# Fitting a minibinder to a phage gp6-like head-tail connector protein

The binder covers a mostly helical surface of the phage gp6-like head-tail connector protein, where acidic side chains lie beside a tyrosine and a nonpolar patch. The 85-residue starting design meets this surface with its third helix.

Target: MNEIIQDLLIDIPKASPNKLELLIKRAINQINNYLNKNFSESDSIKNFKYAIEQIVLDTYLYQQSKQYKDGIVRITEGERSIEYKSTSSTGRVIFTDEVKAMLPTPYVRLMG

Starting binder: SKATIAMLSTMIEGLKNMIVALANSSLSKKMKLRGLKVIGRGLRLFGRMVRRANLPPQAEANFRFRHRRYRFRRNRLLREVEASS

Co-folded model of the target and the binder:
């Protein structure tokens, strides 16, 4: 976990380590759902590191673009602090065909 | 082939490490710019080699991501060096 966070911080140095950990866990969940198999966190990072990193980078940069465009990230005027909790973005990540190309063929259940 | 994948992996990791080494070095602005040009040529060669290597799809996708990512890192360092006094 810490090693992949540090590797991502090279590309996005302003990102919070806590935010990156959240995005990594979401990326792992997305990959496991896509593959129809539950890999542990350590096995997911070991086997799918670059796919996880691409998901995290794509998702983080999209969220920064949206927040910047909307102006929501402005901490506030000096008279008060406004704290926004993102409830609309729960669990969602950018999961592209380019990332799917990095992954093995999903495991398929025979309904036989 | 396994040999081709190992060679490409060594090449792209070497290019990444050269970017880190230049960033951390005390070399002059002129020498850093020269080194970044060499790295740029290496990244372009790497891109051509990946396109021509007829790799398994997963290996190709991984190399394309690493290539794009390290090109962004090299280009950012180039801007920082160009802006330095």
């Amino acid at each position: 976990m810490n090693e992949i966070i540090q590797d991502l911080l090279i590309d996005i140095p302003k990102a919070s380590p806590n935010k990156l950990e959240l995005l990594i866990k979401r990326a792992i969940n997305q990959i496991n759902n896509y593959l129809n198999k539950n890999f542990s966190e350590s096995d997911s990072i070991k086997n799918f590191k670059y796919a996880i990193e691409q998901i995290v980078l794509d998702t983080y940069l999209y969220q920064q673009s949206k927040q910047y465009k909307d102006g929501i990230v402005r901490i506030t005027e000096g008279e008060r602090s406004i704290e926004y909790k993102s409830t609309s973005s729960t669990g969602r990540v950018i999961f592209t065909d380019e990332v799917k190309a990095m992954l093995p063929t999903p495991y398929v259940r025979l309904m036989g | 082939s396994k040999a081709t994948i190992a060679m490409l992996s060594t090449m792209i990791e070497g290019l990444k490490n050269m970017i880190v080494a230049l960033a951390n070095s005390s070399l002059s602005k002129k020498m850093k710019l020269r080194g970044l040009k060499v790295i740029g040529r290496g990244l372009r060669l790497f891109g051509r080699m990946v396109r021509r290597a007829n790799l398994p799809p997963q290996a190709e996708a991984n190399f394309r991501f690493r290539h794009r990512r390290y090109r962004f890192r090299r280009n950012r360092l180039l801007r920082e060096v160009e802006a330095s006094s």

All structures and outcomes here are model predictions, and experiments might show different effects on binding. Each round makes several swaps in the incumbent, the best design so far, and is judged against it.

## The middle of the third helix

Round 1, F65A/R73M/R76Q, is predicted to be strongly deleterious. In the incumbent, binder Phe65 rests against target Tyr50, Glu53, Gln54, Leu57 and Met102. Binder Arg73 forms salt bridges with target Asp7 and Asp11, while Arg76 hydrogen-bonds to the target backbone at Ile10 and Asp11. The variant cannot be placed reliably, perhaps because it sheds nonpolar bulk and positive charge together.

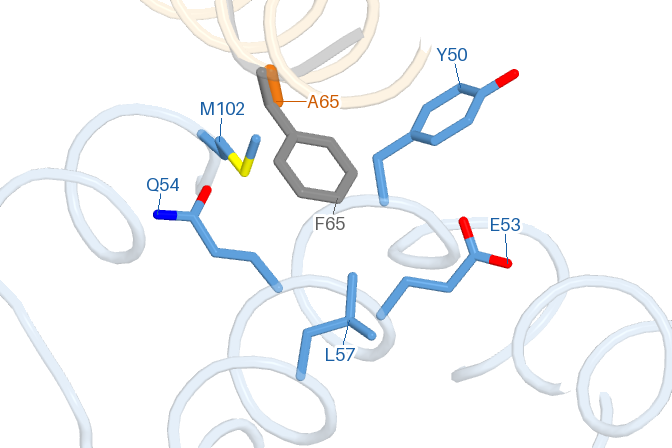
F65A overlaid on the incumbent's pose near target Tyr50, Leu57 and Met102, with the old side chain gray, the new one orange and target residues blue. Throughout, dashed lines are the polar contacts of just the one model drawn; the text counts only contacts that most of the models share.

Round 2, I19V/L45K/N62S, is expected to help and becomes the incumbent. Binder Asn62 lay against target Tyr50, whereas the smaller serine only grazes target Met102. Binder positions 19 and 45 make no lasting contact before or after, so the contacts leave the gain unexplained.

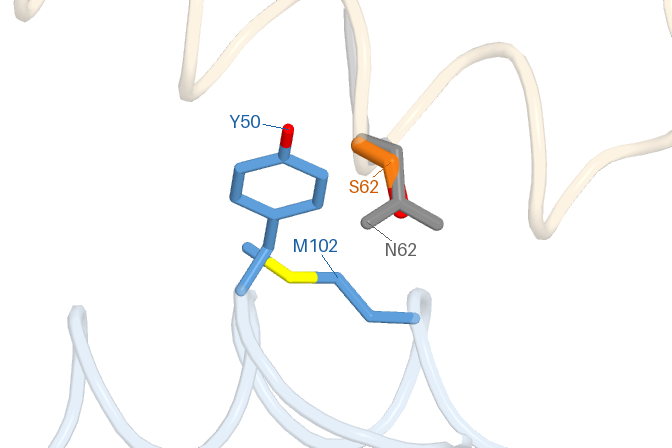
N62S with target Tyr50 and Met102.

In round 3, R51Q/F65I is predicted to be strongly deleterious. Binder Arg51 has no regular partner on the target, while isoleucine replaces the broad ring at position 65 with a shorter, branched group. No reliable binding mode emerges. Altered packing is a possible cause, but neither swap is tested alone.

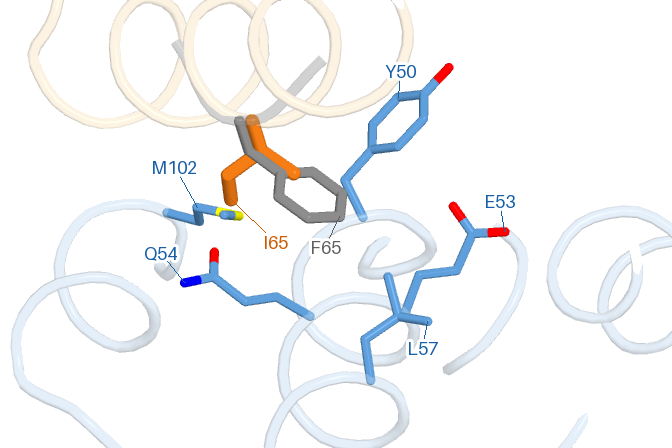
F65I overlaid on the incumbent's pose, with target Tyr50, Gln54, Leu57 and Met102.

## The acidic patch and its neighbors

R69Q/Y70F/R76H, in round 4, is expected to hurt badly. Binder Arg69 forms salt bridges with target Asp7, Asp11 and Glu53, which neutral glutamine cannot do. Binder Tyr70, which brushes target Tyr50, loses its hydroxyl, and the backbone-binding Arg76 also goes. Lost charge may explain why the model cannot settle on a placement.

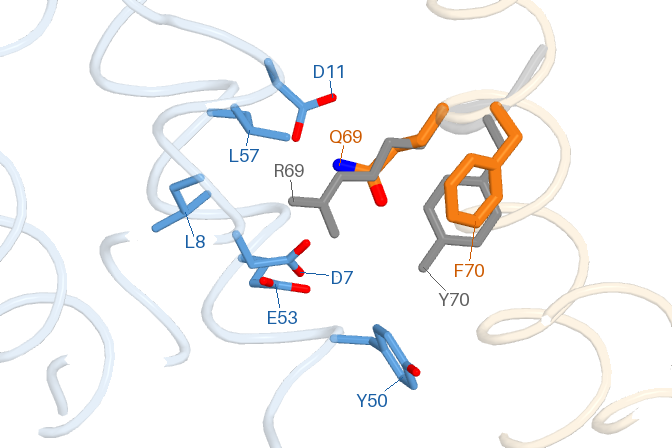
R69Q and Y70F overlaid on the incumbent's pose, with target Asp7, Asp11, Tyr50 and Glu53.

For round 5, F65H/R76Y, the predicted effect is strongly deleterious. Histidine puts a more polar ring where binder Phe65 met target Leu57 and Met102, and tyrosine lacks the charge and flexibility of binder Arg76. Either could contribute to the uncertain docking.

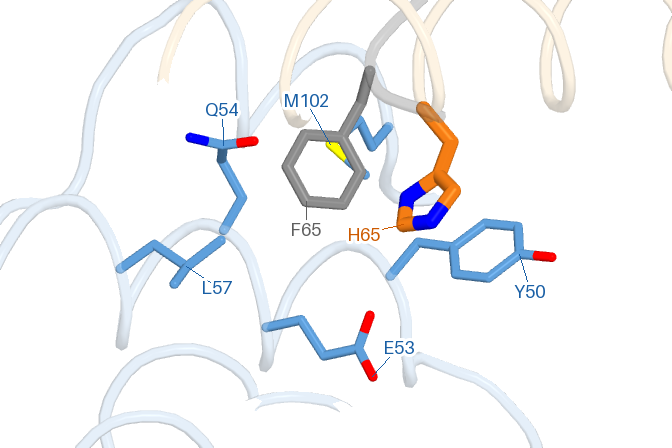
F65H with target Tyr50, Leu57 and Met102.

Round 6 makes Q58E/R69N and is expected to hurt severely, leaving no dependable model of the complex. Binder Gln58 lay along target Met102, Leu103 and Pro104. Glutamate brings a negative charge to this nonpolar stretch, while asparagine at binder position 69 gives up the salt bridges to the acidic patch.

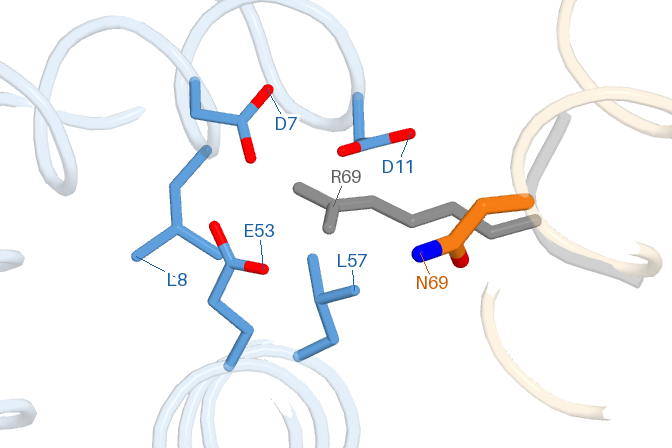
R69N overlaid on the incumbent's pose, with target Asp7, Asp11 and Glu53.

Round 7, G47K/F65I/F72R, is predicted to be highly deleterious. Only Phe65 among these binder residues had persistent target contacts, and the variant's position is unresolved. The other swaps add charges that could disturb the binder's own fold, so isoleucine cannot be singled out.

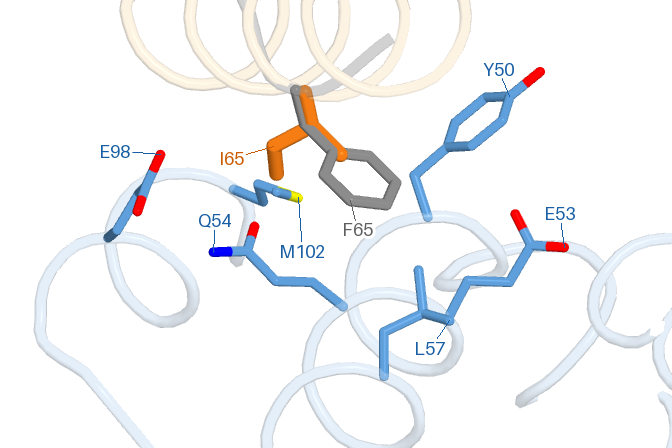
F65I overlaid on the incumbent's pose, with target Tyr50, Leu57, Glu98 and Met102.

With Q58M/R69K, round 8 is expected to hurt greatly and yields no trustworthy placement. Lysine keeps the charge at binder position 69, but lacks arginine's broad guanidinium group, which can span neighboring carboxylates. Charge alone may be insufficient, although the loss of binder Gln58 beside target Met102 could also be responsible.

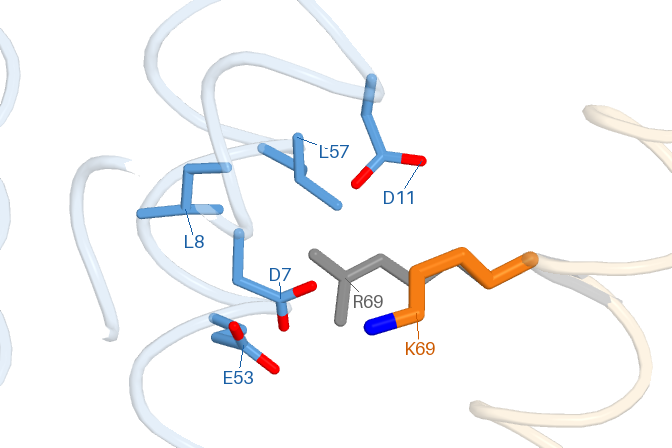
R69K overlaid on the incumbent's pose, with target Asp7, Asp11 and Glu53.

Round 9, P57K/R76K, is predicted to be neutral, and the incumbent stays. Binder position 57 skims target Ala101 as either residue. Lys76 gives up arginine's hydrogen bonds to the target backbone at Ile10 and Asp11 and only brushes target Pro13, suggesting that those bonds are dispensable here.

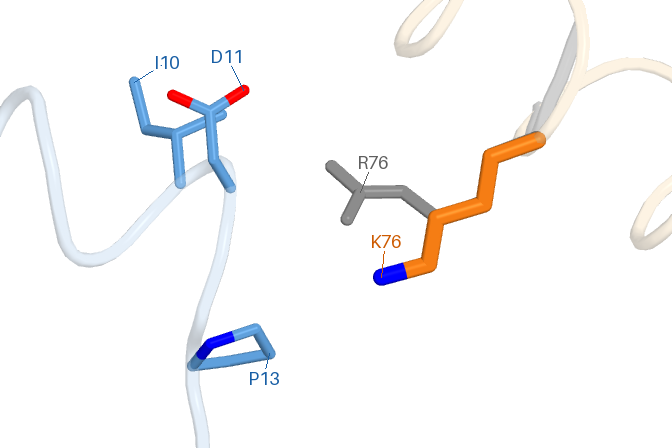
R76K with target Ile10, Asp11 and Pro13.

## The first helix and the central contacts

In round 10, A3E/S9E is predicted to be beneficial and is carried forward. Neither position in the binder's first helix makes sustained target contact, before or after, although binder Arg69 now lies against target Leu57. The glutamates might stabilize the helix or temper the binder's positive charge, but the contacts do not establish a cause.

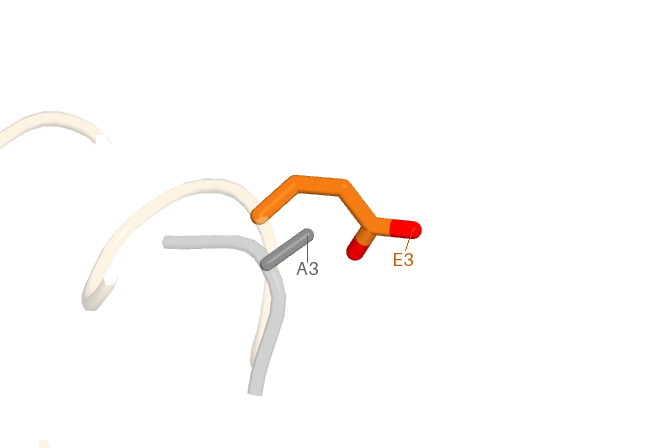
A3E, with no target residue close enough to be drawn.

Round 11 applies R51Q/F65I to this incumbent, is expected to help, and is adopted. Binder position 51 stays clear of the target. Ile65 keeps target Gln54 and Met102 but trades Tyr50, Glu53 and Leu57 for Glu98 and Val99, a reasonable setting for a branched nonpolar group. Binder Arg73 gains contact with target Asp11, while Arg69 loses its hydrogen bond to the target Asp7 backbone.

The same pair fared far worse in round 3, when only A3E/S9E was missing. A swap's predicted value can thus depend on residues outside the interface.

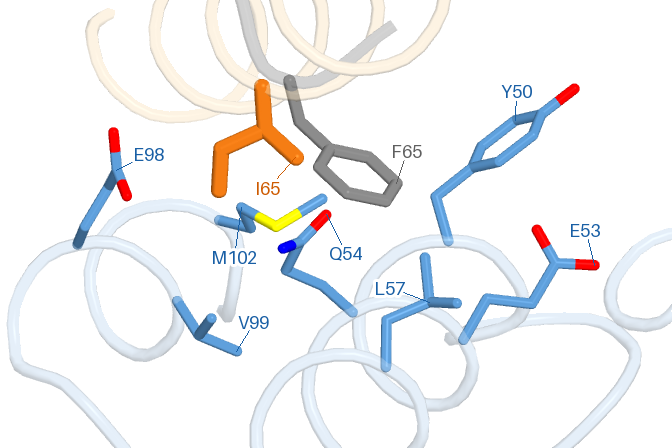
F65I with target Tyr50, Gln54, Glu98, Val99 and Met102.

Round 12, K16R/V20W/R66E, is predicted to be strongly deleterious, with no credible docked arrangement. Binder Lys16 and Val20 lightly touched target Asp7 and Ile10, respectively, and binder Arg66 leaned on and hydrogen-bonded to target Tyr50. Tryptophan may crowd the edge of the site, and glutamate turns a positive charge negative near an acidic surface.

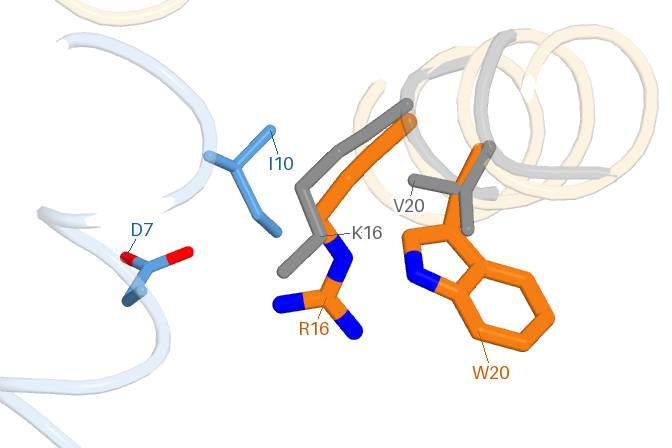
K16R and V20W overlaid on the incumbent's pose, with target Asp7 and Ile10.

## The start of the third helix

M18L/P57K, in round 13, is predicted to be neutral and is not kept. Binder position 18 remains out of regular contact, and Lys57 grazes target Ala101 just as proline did.

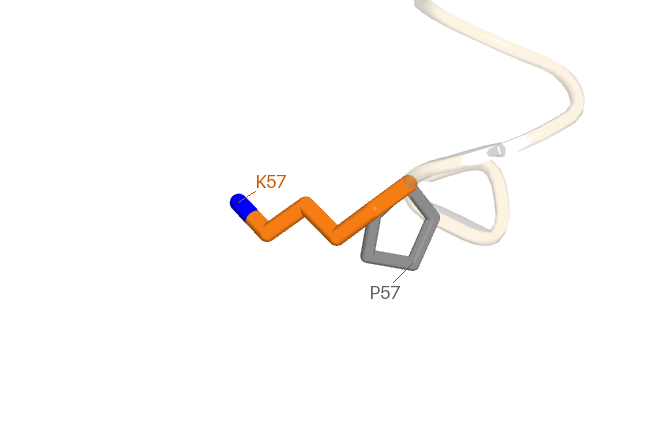
P57K, with no target residue near enough to be shown.

Round 14 brings Q58K/R68Y and is expected to hurt badly. In the incumbent, binder Gln58 hydrogen-bonds to the backbone of target Met102 and nestles against Met102 and Leu103, while binder Arg68 forms a salt bridge with target Glu98. Tyrosine cannot supply that charge, and lysine may suit the nonpolar stretch poorly. The variant's placement is uncertain.

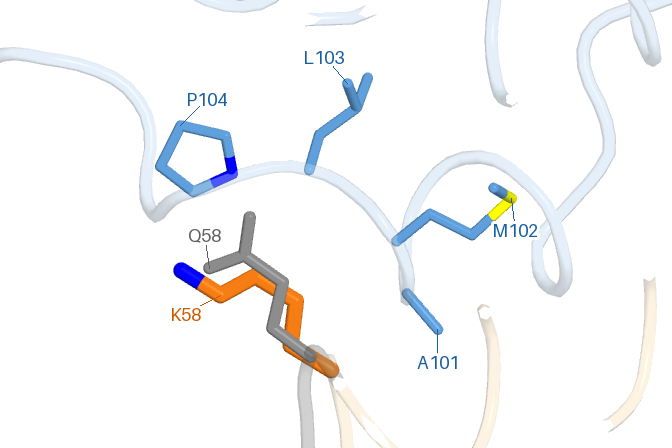
Q58K with target Ala101, Met102, Leu103 and Pro104.

For round 15, Q58F/A61R, the prediction is strongly deleterious. Binder Phe58 cannot make glutamine's hydrogen bond and merely skims target Ala101. Arg61 retains alanine's contacts with target Ala101 and Met102, but binder Ile65 loses target Val99, and binder Arg69 no longer lies against target Asp11. The added bulk may be unseating the helix.

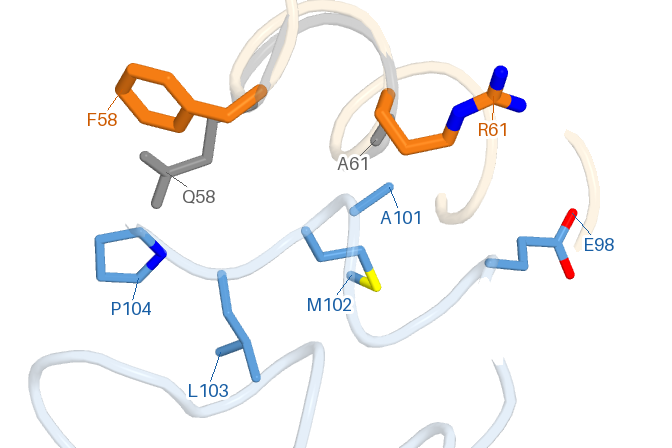
Q58F and A61R with target Glu98, Ala101, Met102 and Leu103.

Round 16, G47K/P57K, is predicted to be neutral, leaving the incumbent in place. Binder position 47 stays off the interface, and position 57 keeps its glancing contact with target Ala101. Both appear to tolerate lysine in this background.

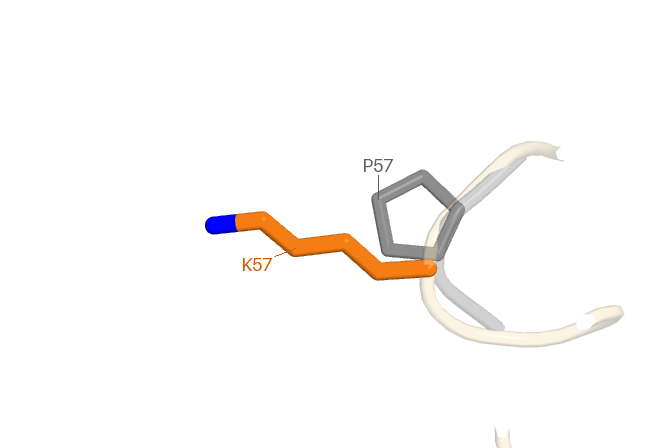
P57K, with no target residue within drawing range.

Round 17, Q58H/S62L, is expected to hurt. Binder Leu62 sits more fully against target Tyr50 and Met102 than serine did. His58, however, loses the hydrogen bond to the target backbone and only brushes target Ala101 and Met102. The extra nonpolar contact apparently fails to compensate, or may itself displace the helix.

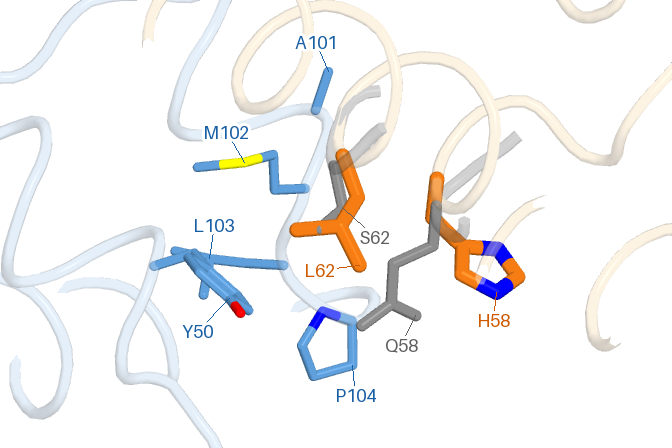
Q58H and S62L with target Tyr50, Ala101, Met102 and Leu103.

## What this target wants

The best design is the incumbent from round 11, carrying A3E/S9E/I19V/L45K/R51Q/N62S/F65I. It is predicted to be far better than the start, and its interface is modelled with confidence.

Final binder: SKETIAMLETMIEGLKNMVVALANSSLSKKMKLRGLKVIGRGLRKFGRMVQRANLPPQAEASFRIRHRRYRFRRNRLLREVEASS

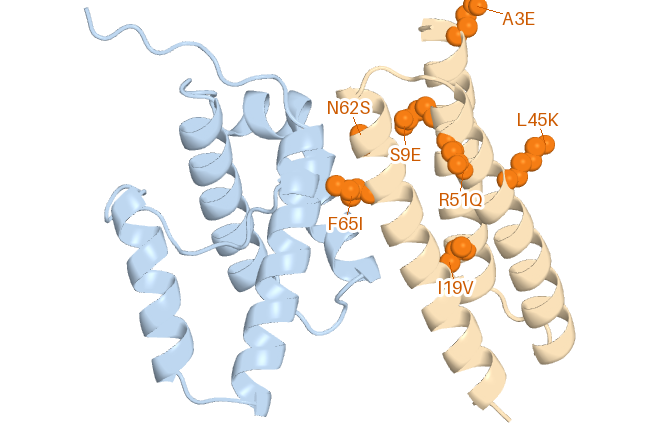
The final complex, with the target pale blue, the binder pale orange and side chains that differ from the start as orange spheres.

The predictions favor a helix that pairs positive charge with compact packing. Binder Arg69 and Arg73 engage target Asp7 and Asp11, with Arg69 also reaching Glu53. Binder Arg68 pairs with target Glu98, and Arg66 hydrogen-bonds to target Tyr50. Around target Met102, the models favor binder Gln58 for its backbone hydrogen bond, small residues at 61 and 62, and a nonpolar side chain at 65, where isoleucine is favored only in the background containing A3E/S9E. Binder positions 57 and 76 accept lysine.

The predictions argue against replacing binder Gln58 or Arg69, even with similar residues, against stripping charge from the other interface arginines, and against adding bulk at 61. Because every swap comes with others, these preferences are inferences, strongest where the same position recurs across rounds.